Scientist: The target is a BolA family transcriptional regulator from a Deltaproteobacteria bacterium: MITPEEIKETLAKVLPASLIETQDLTGGGDHWQVIIVSPAFEGRGLLEQQRMVNDALKEAMNSERIHALTMKLYTPAQWEKLGS

The starting design is a 93-residue minibinder: NEEDDVKLKLSDEELSRIFDLFYKRADRLLKKNGVSQSELEEAALEPLGRRGKVAIYRQIFRGRNAIYVFRITIRRLPSGRFRVERVILRIYR

The two are predicted to dock like this:
């Protein structure tokens, strides 16, 4: 089991982010969706962006406190475009 | 034997390295199939289980025109090291 607070705190330690949102997809504390907006994603494709997130969360994924993780990853420019 | 009792576990660093290797292979397979990373919109990763000396993961990328499903097989070698043994891609249009 992991909390949304722990996910956000863990990611914030290694990623500069203007937004980190979490959603417990099942209510069981082990299937998560994250939405991350970070300038660190600029110039990188989704595979590299996901690798950065997986590395940040490697302990939680390896311990299976996160069983499944879905990601929507954006640069600030991409995110602003969606909100307009 | 105590070594056998821990053989199904990966260190966090081993898992990270295995994912680095997987993402390099995944990029090559996507390119081989004419898929640009810019077409991908969402990523999902799910462990499918650890059994014996093998761990299996499913990686899904949702794109504008297709869903790309990878099955990744990781094996603990007799030396105690891990390798990415198999990466299989299926494309659902």
């Amino acid at each position: 089991m992991i909390t949304p607070e722990e996910i956000k705190e863990t990611l914030a330690k290694v990623l500069p982010a203007s937004l980190i949102e979490t959603q417990d997809l099942t209510g069981g504390g082990d299937h998560w969706q994250v939405i991350i907006v970070s300038p660190a994603f600029e110039g990188r494709g989704l595979l590299e962006q996901q690798r950065m997130v997986n590395d940040a969360l490697k302990e939680a994924m390896n311990s299976e406190r996160i069983h499944a993780l879905t990601m929507k990853l954006y640069t600030p420019a991409q995110w602003e475009k969606l909100g307009s | 034997n105590e070594e056998d009792d821990v053989k199904l576990k990966l260190s966090d660093e081993e898992l990270s390295r295995i994912f680095d290797l997987f993402y390099k292979r995944a990029d090559r397979l996507l390119k081989k199939n004419g898929v640009s990373q810019s077409e991908l919109e969402e990523a999902a990763l799910e462990p499918l289980g650890r059994r014996g000396k093998v761990a299996i993961y499913r990686q899904i990328f949702r794109g504008r025109n297709a869903i790309y499903v990878f099955r990744i097989t990781i094996r603990r070698l007799p030396s105690g090291r891990f390798r990415v043994e198999r990466v299989i891609l299926r494309i659902y249009r």

Where do they meet?

Colleague: The binder's first helix lies along the target's helical residues from Leu46 to Asn62, and its first strand pairs with the target's strand at Leu69 and Met71. All structures and binding effects here are computed, not measured. Each design is compared with the best so far, the reference.

Scientist: Take D20M, Y23W, A43I and E46D together. On the target, Asp20 forms a salt bridge with Arg51, Tyr23 hydrogen-bonds to Gln50 and Asn54, Ala43 sits against Leu46 and Gln50, and Glu46 touches Ala68.

Colleague: The combination is predicted to be deleterious. Ile43 keeps alanine's contacts, but the salt bridge and tyrosine's hydrogen bonds disappear, which may explain the loss.

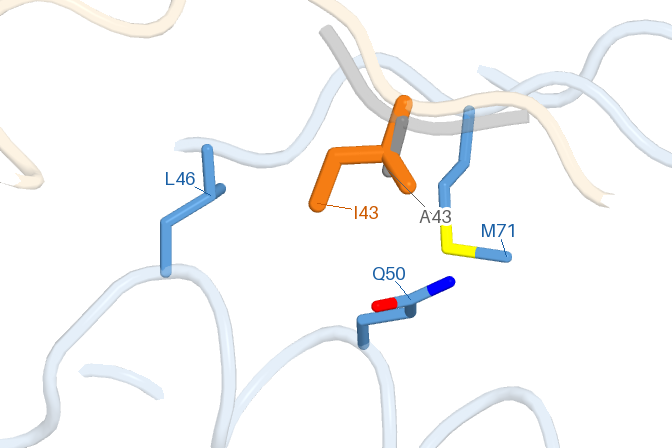
A43I beside target Leu46, Gln50 and Met71, with the old side chain gray, the new one orange and target residues blue. Each close-up shows one of several predicted models, with close polar atoms joined by dashes; the description keeps to bonds found in a majority of the models.

Scientist: What about L10A, S11G, E13D and L30V? Leu10's backbone bonds to target Asn62, which Ser11 grazes. Glu13 has no steady partner, and Leu30 touches target Leu47.

Colleague: This design is far less likely to bind, by the model. It has no reliable placement on the target, so contacts cannot explain why.

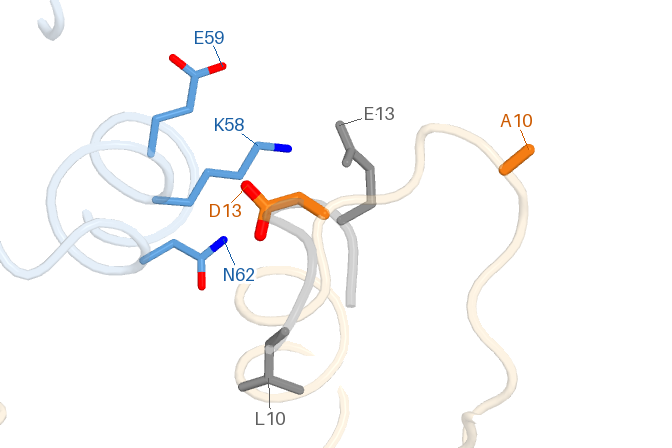
E13D and L10A, with target Lys58, Glu59 and Asn62.

Scientist: And L15I alone, where leucine rests on target Asn62?

Colleague: It is predicted to be neutral, so the reference stands. Isoleucine touches Asn62 and also target Lys58, suggesting that either hydrophobic shape fits.

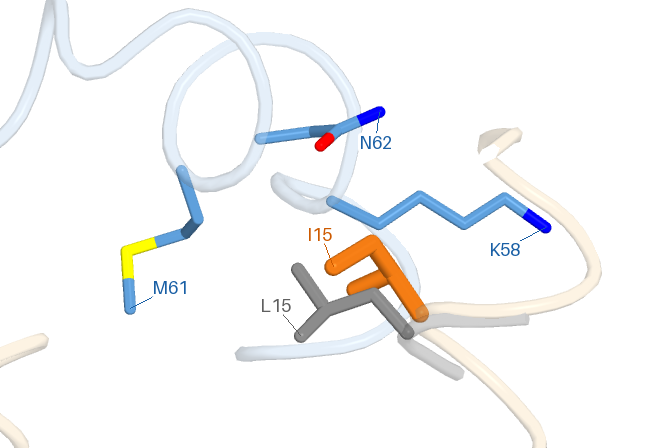
L15I, with target Lys58, Met61 and Asn62.

Scientist: Consider D12E, Y23F, Q37S and P47D. Asp12 bonds to target Asn62, Tyr23 to Gln50 and Asn54, and Gln37 to the backbone of Leu46 and Leu47. Pro47 touches target His67.

Colleague: Together they are predicted to be highly damaging. Those hydrogen bonds vanish, while Glu12 and Asp47 approach target Glu59 and Glu64, respectively. Charge repulsion may compound the loss.

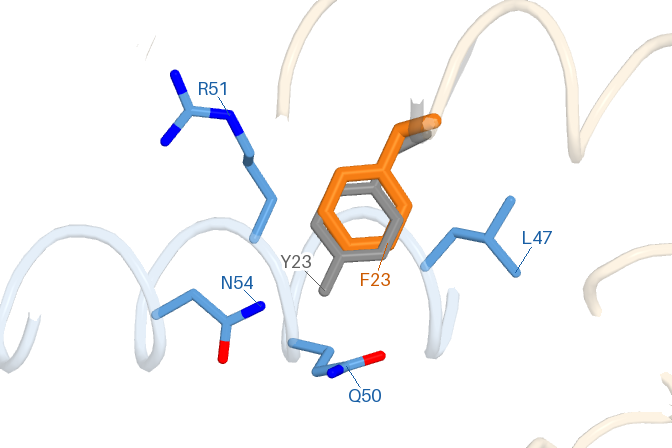
Y23F, with target Leu47, Gln50, Arg51 and Asn54.

Scientist: How do D20V, A26G, E42D and A43G fare? Asp20 pairs with target Arg51, Ala26 grazes Leu47, Glu42 lies on Thr70 and Lys72, and Ala43 meets Leu46 and Gln50.

Colleague: Binding becomes less likely, by the model. Asp42 gains a salt bridge to target Lys72, but the one to Arg51 goes, as does alanine's packing. The glycines may also loosen the helix and strand.

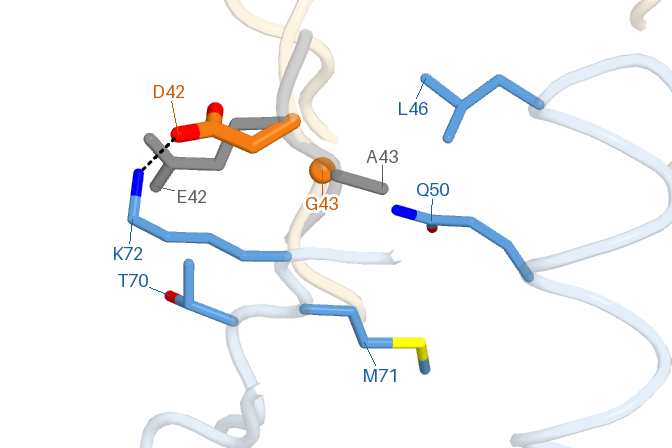
A43G and E42D, with target Leu46, Gln50, Thr70, Met71 and Lys72.

Scientist: What of L10D, A43Q, Q59T and F61I? Leu10 bonds to target Asn62 and Gln59 to Gln50, while Ala43 and Phe61 both touch Leu46.

Colleague: The set is predicted to be severely deleterious. No dependable complex emerges, leaving the cause unresolved.

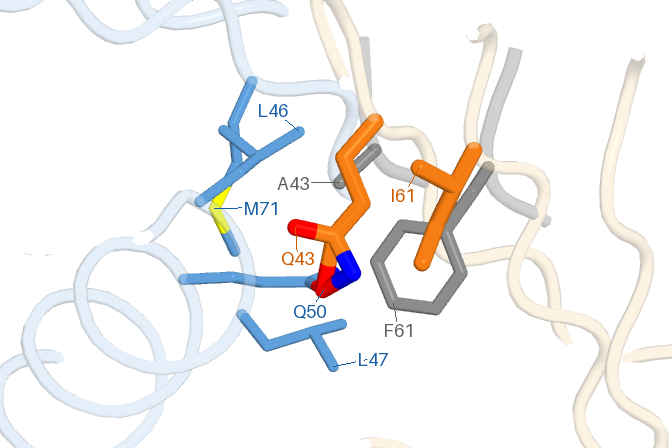
A43Q and F61I, with target Leu46, Leu47, Gln50 and Met71.

Scientist: And A43R alone? Besides touching target Leu46 and Gln50, alanine pairs its backbone with Met71.

Colleague: That single replacement is predicted to be very damaging. Arginine keeps these contacts, but binder Leu30, Gln37 and Glu42 each lose some packing. A long, charged side chain probably crowds this spot.

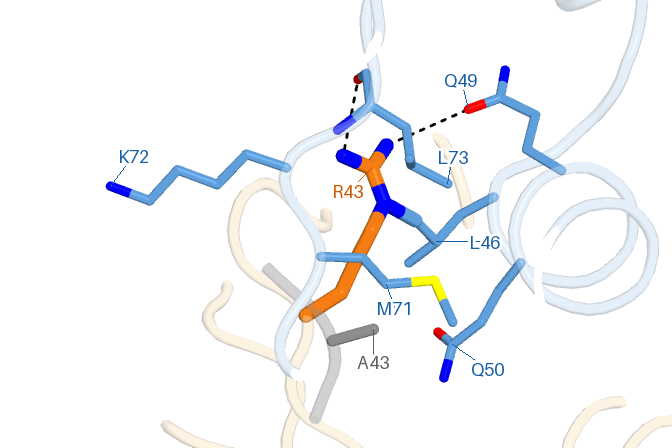
A43R, with nearby target residues including Leu46, Gln50 and Met71.

Scientist: What does P47F do? The proline sits in the binder's first strand, against target His67.

Colleague: It is predicted to be beneficial, and this design becomes the reference. Phe47 touches target Glu64 and forms a backbone hydrogen bond with His67. Proline lacks an amide hydrogen, so replacing it plausibly extends the strand pairing, with the ring adding packing.

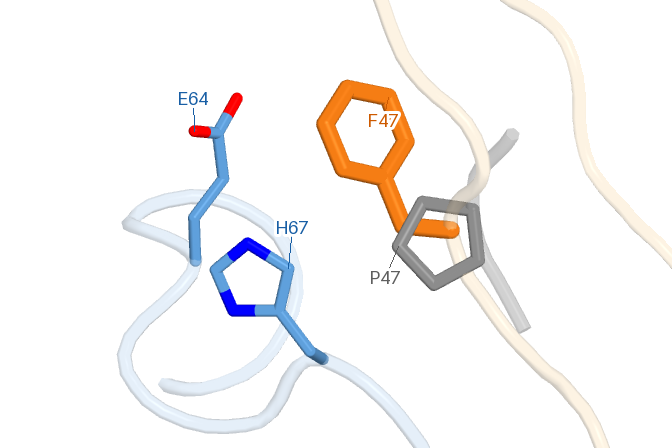
P47F, with target Glu64 and His67.

Scientist: How about Y23D, at the helix position bonding to target Gln50 and Asn54?

Colleague: The replacement is predicted to be tolerated, with no clear gain, and is not kept. Aspartate retains the Gln50 bond and forms a salt bridge with target Arg51, perhaps offsetting the lost ring and Asn54 bond.

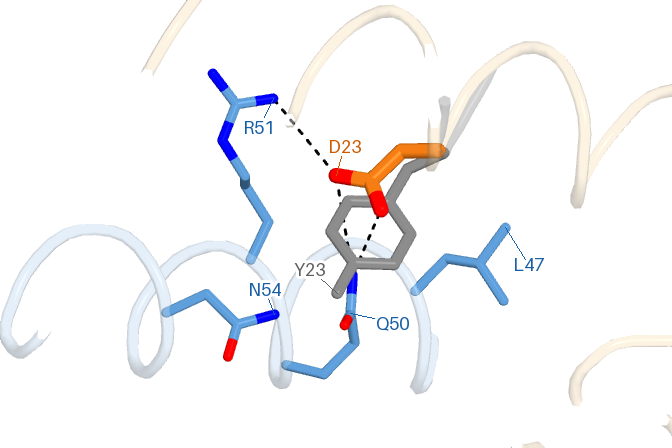
Y23D, with target Leu47, Gln50, Arg51 and Asn54.

Scientist: Take L10N, L15I, A43Y and F61W. Leu10 and Leu15 contact target Asn62, Leu15 also reaches Met61, and Ala43 and Phe61 flank Leu46.

Colleague: By the model, this design is much less likely to bind. Both new rings reach target Gln50, but Asn10 and Ile15 largely let go of Asn62, and Glu42 leaves the target's strand. Crowding is one possible cause.

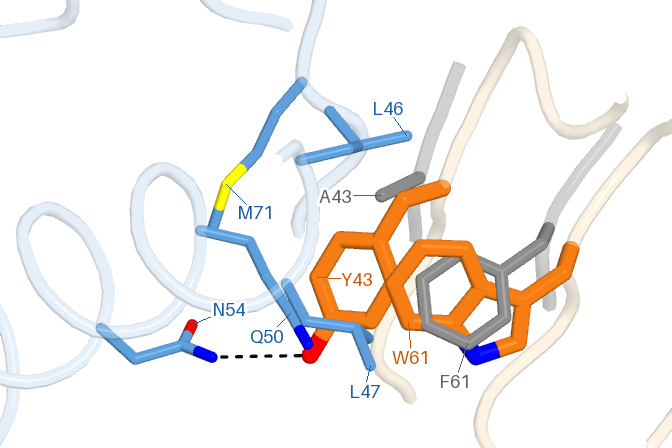
A43Y and F61W, with target Leu46, Leu47, Gln50, Asn54 and Met71.

Scientist: What about Y23D with R25E, A44S and G49L? Tyr23 bonds to target Gln50 and Asn54, Ala44 touches Thr70, and Arg25 and Gly49 have no steady partners.

Colleague: These are predicted to be advantageous, and all four enter the reference. Asp23 pairs with target Arg51, Ser44 hydrogen-bonds to Thr70, and binder Lys7 gains a salt bridge to Glu64. Glu25 and Leu49 make no lasting contact. Since Y23D alone is neutral, the others probably contribute, though none can be singled out.

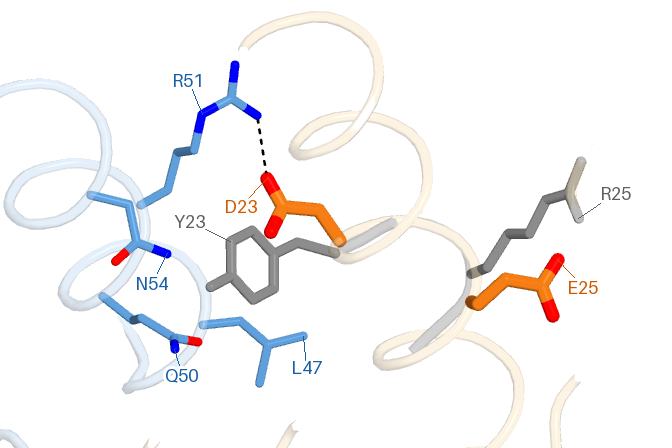
Y23D and R25E, with target Leu47, Gln50, Arg51 and Asn54.

Scientist: And K24E, at a helix position with no steady target contact?

Colleague: The predicted effect is neutral, and the reference is unchanged. Glutamate also stays clear of the target, which is probably why reversing the charge matters little.

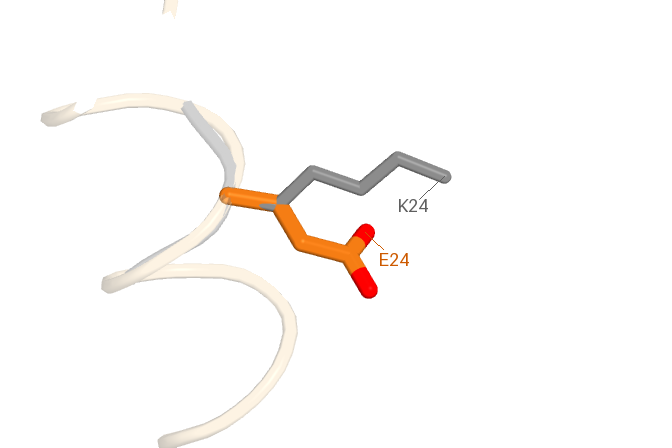
K24E, with no target residue close enough to draw.

Scientist: Consider S16Q, F19Q, A26P and F61W. Ser16 now bonds to target Lys58, Phe19 covers Arg51, Asn54 and Lys58, and Ala26 and Phe61 touch Leu47.

Colleague: A strongly deleterious effect is predicted. Trp61 gains a bond to target Gln50, but both glutamines barely reach the target, and the binder's loop loses its backbone bonds to Asn62. Proline may also distort the helix.

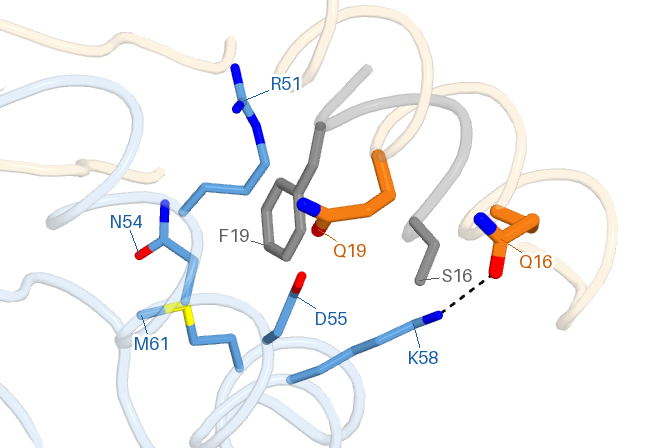
F19Q and S16Q, with target Arg51, Asn54, Asp55, Lys58 and Met61.

Scientist: What happens with S11V, E42W, E46T and F47K? Ser11's backbone bonds to target Asn62, Glu42 lies on Thr70 and Lys72, Glu46 touches Ala68, and Phe47 now rests on Met61.

Colleague: They are predicted to be heavily damaging. Lys47 keeps the backbone pairing and forms a salt bridge with target Glu64, but binder Lys7 loses its own. The lost ring packing and loop bonds to Asn62 may also matter.

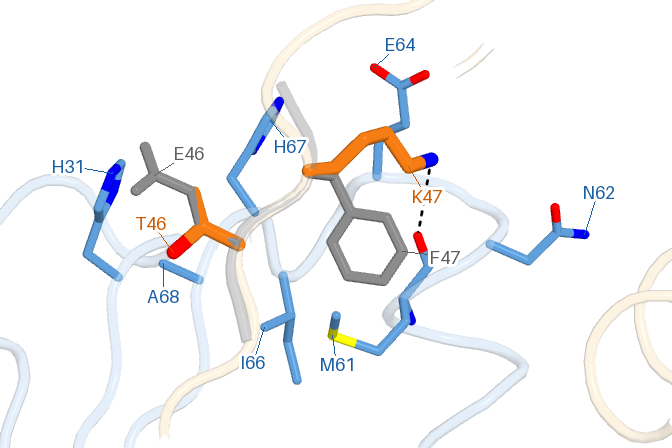
F47K and E46T, with nearby target residues including Met61, Glu64, His67 and Ala68.

Scientist: And E41D, E42S, A43G and R50V? Glu41 grazes target Leu46 and Lys72, Glu42 lies on Thr70 and Lys72, Ala43 meets Leu46 and Gln50, and Arg50 binds Asn62 and Glu64.

Colleague: Binding is far less likely, by the model. Gly43 keeps only its backbone pairing, Asp41 and Ser42 hardly touch, and Val50 loses arginine's contacts. The shorter side chains seem to leave the strand poorly anchored.

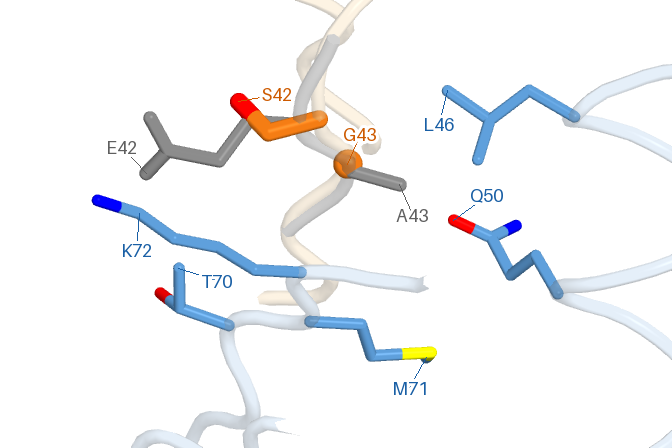
A43G and E42S, with target Leu46, Gln50, Thr70, Met71 and Lys72.

Scientist: How about D23N, E42Y, L45K and F61Y? Asp23 pairs with target Arg51, Glu42 lies on Thr70 and Lys72, Leu45's backbone bonds to Leu69, and Phe61 touches Leu47.

Colleague: This design is predicted to be sharply deleterious. Both tyrosines keep the old contacts, and Tyr61 adds a bond to target Gln50. However, Asn23 gives up the salt bridge, and Lys45 may bring an unfavorable charge near target Met61 and Leu69.

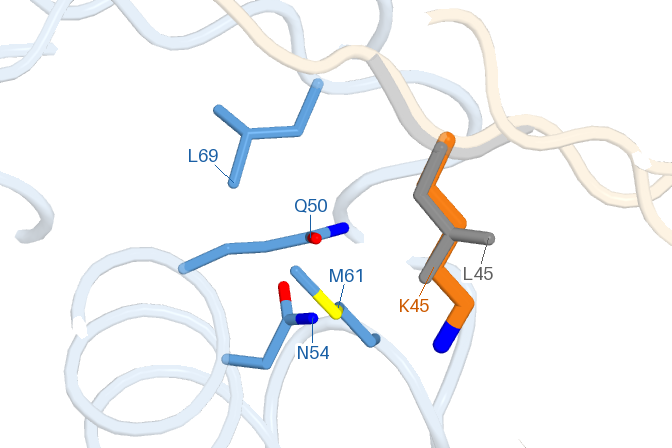
L45K, with target Gln50, Asn54, Met61 and Leu69.

Scientist: Which design is best overall?

Colleague: The one carrying Y23D, R25E, A44S, P47F and G49L, which is predicted to bind better than the start: NEEDDVKLKLSDEELSRIFDLFDKEADRLLKKNGVSQSELEEASLEFLLRRGKVAIYRQIFRGRNAIYVFRITIRRLPSGRFRVERVILRIYR

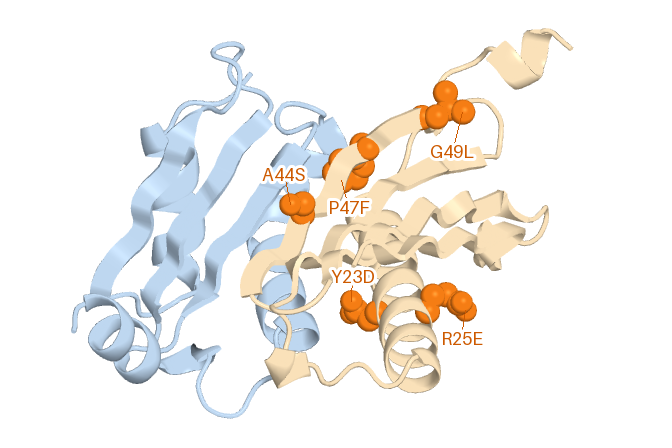
The final complex, with the target pale blue, the binder pale orange and the changed side chains as orange spheres.

Scientist: So what does this target want?

Colleague: The predictions favor a binder strand that pairs with target His67, Leu69 and Met71, with phenylalanine rather than proline at binder position 47 and a small alanine at 43. Those are the preferences that single replacements support.

More tentatively, they favor acidic binder residues at 20 and 23 facing target Arg51, an aromatic Phe19 over the target's helix, and a hydroxyl at 44 for Thr70. Binder Gln37 and Phe61 cover the target's Leu46 and Leu47 patch, while the early loop and Arg50 hold Asn62 and Glu64.

Avoid arginine at binder position 43. Other large residues or glycine there, proline within the helix, and new acids beside target Glu59 or Glu64 also look risky, though they appear only in combinations.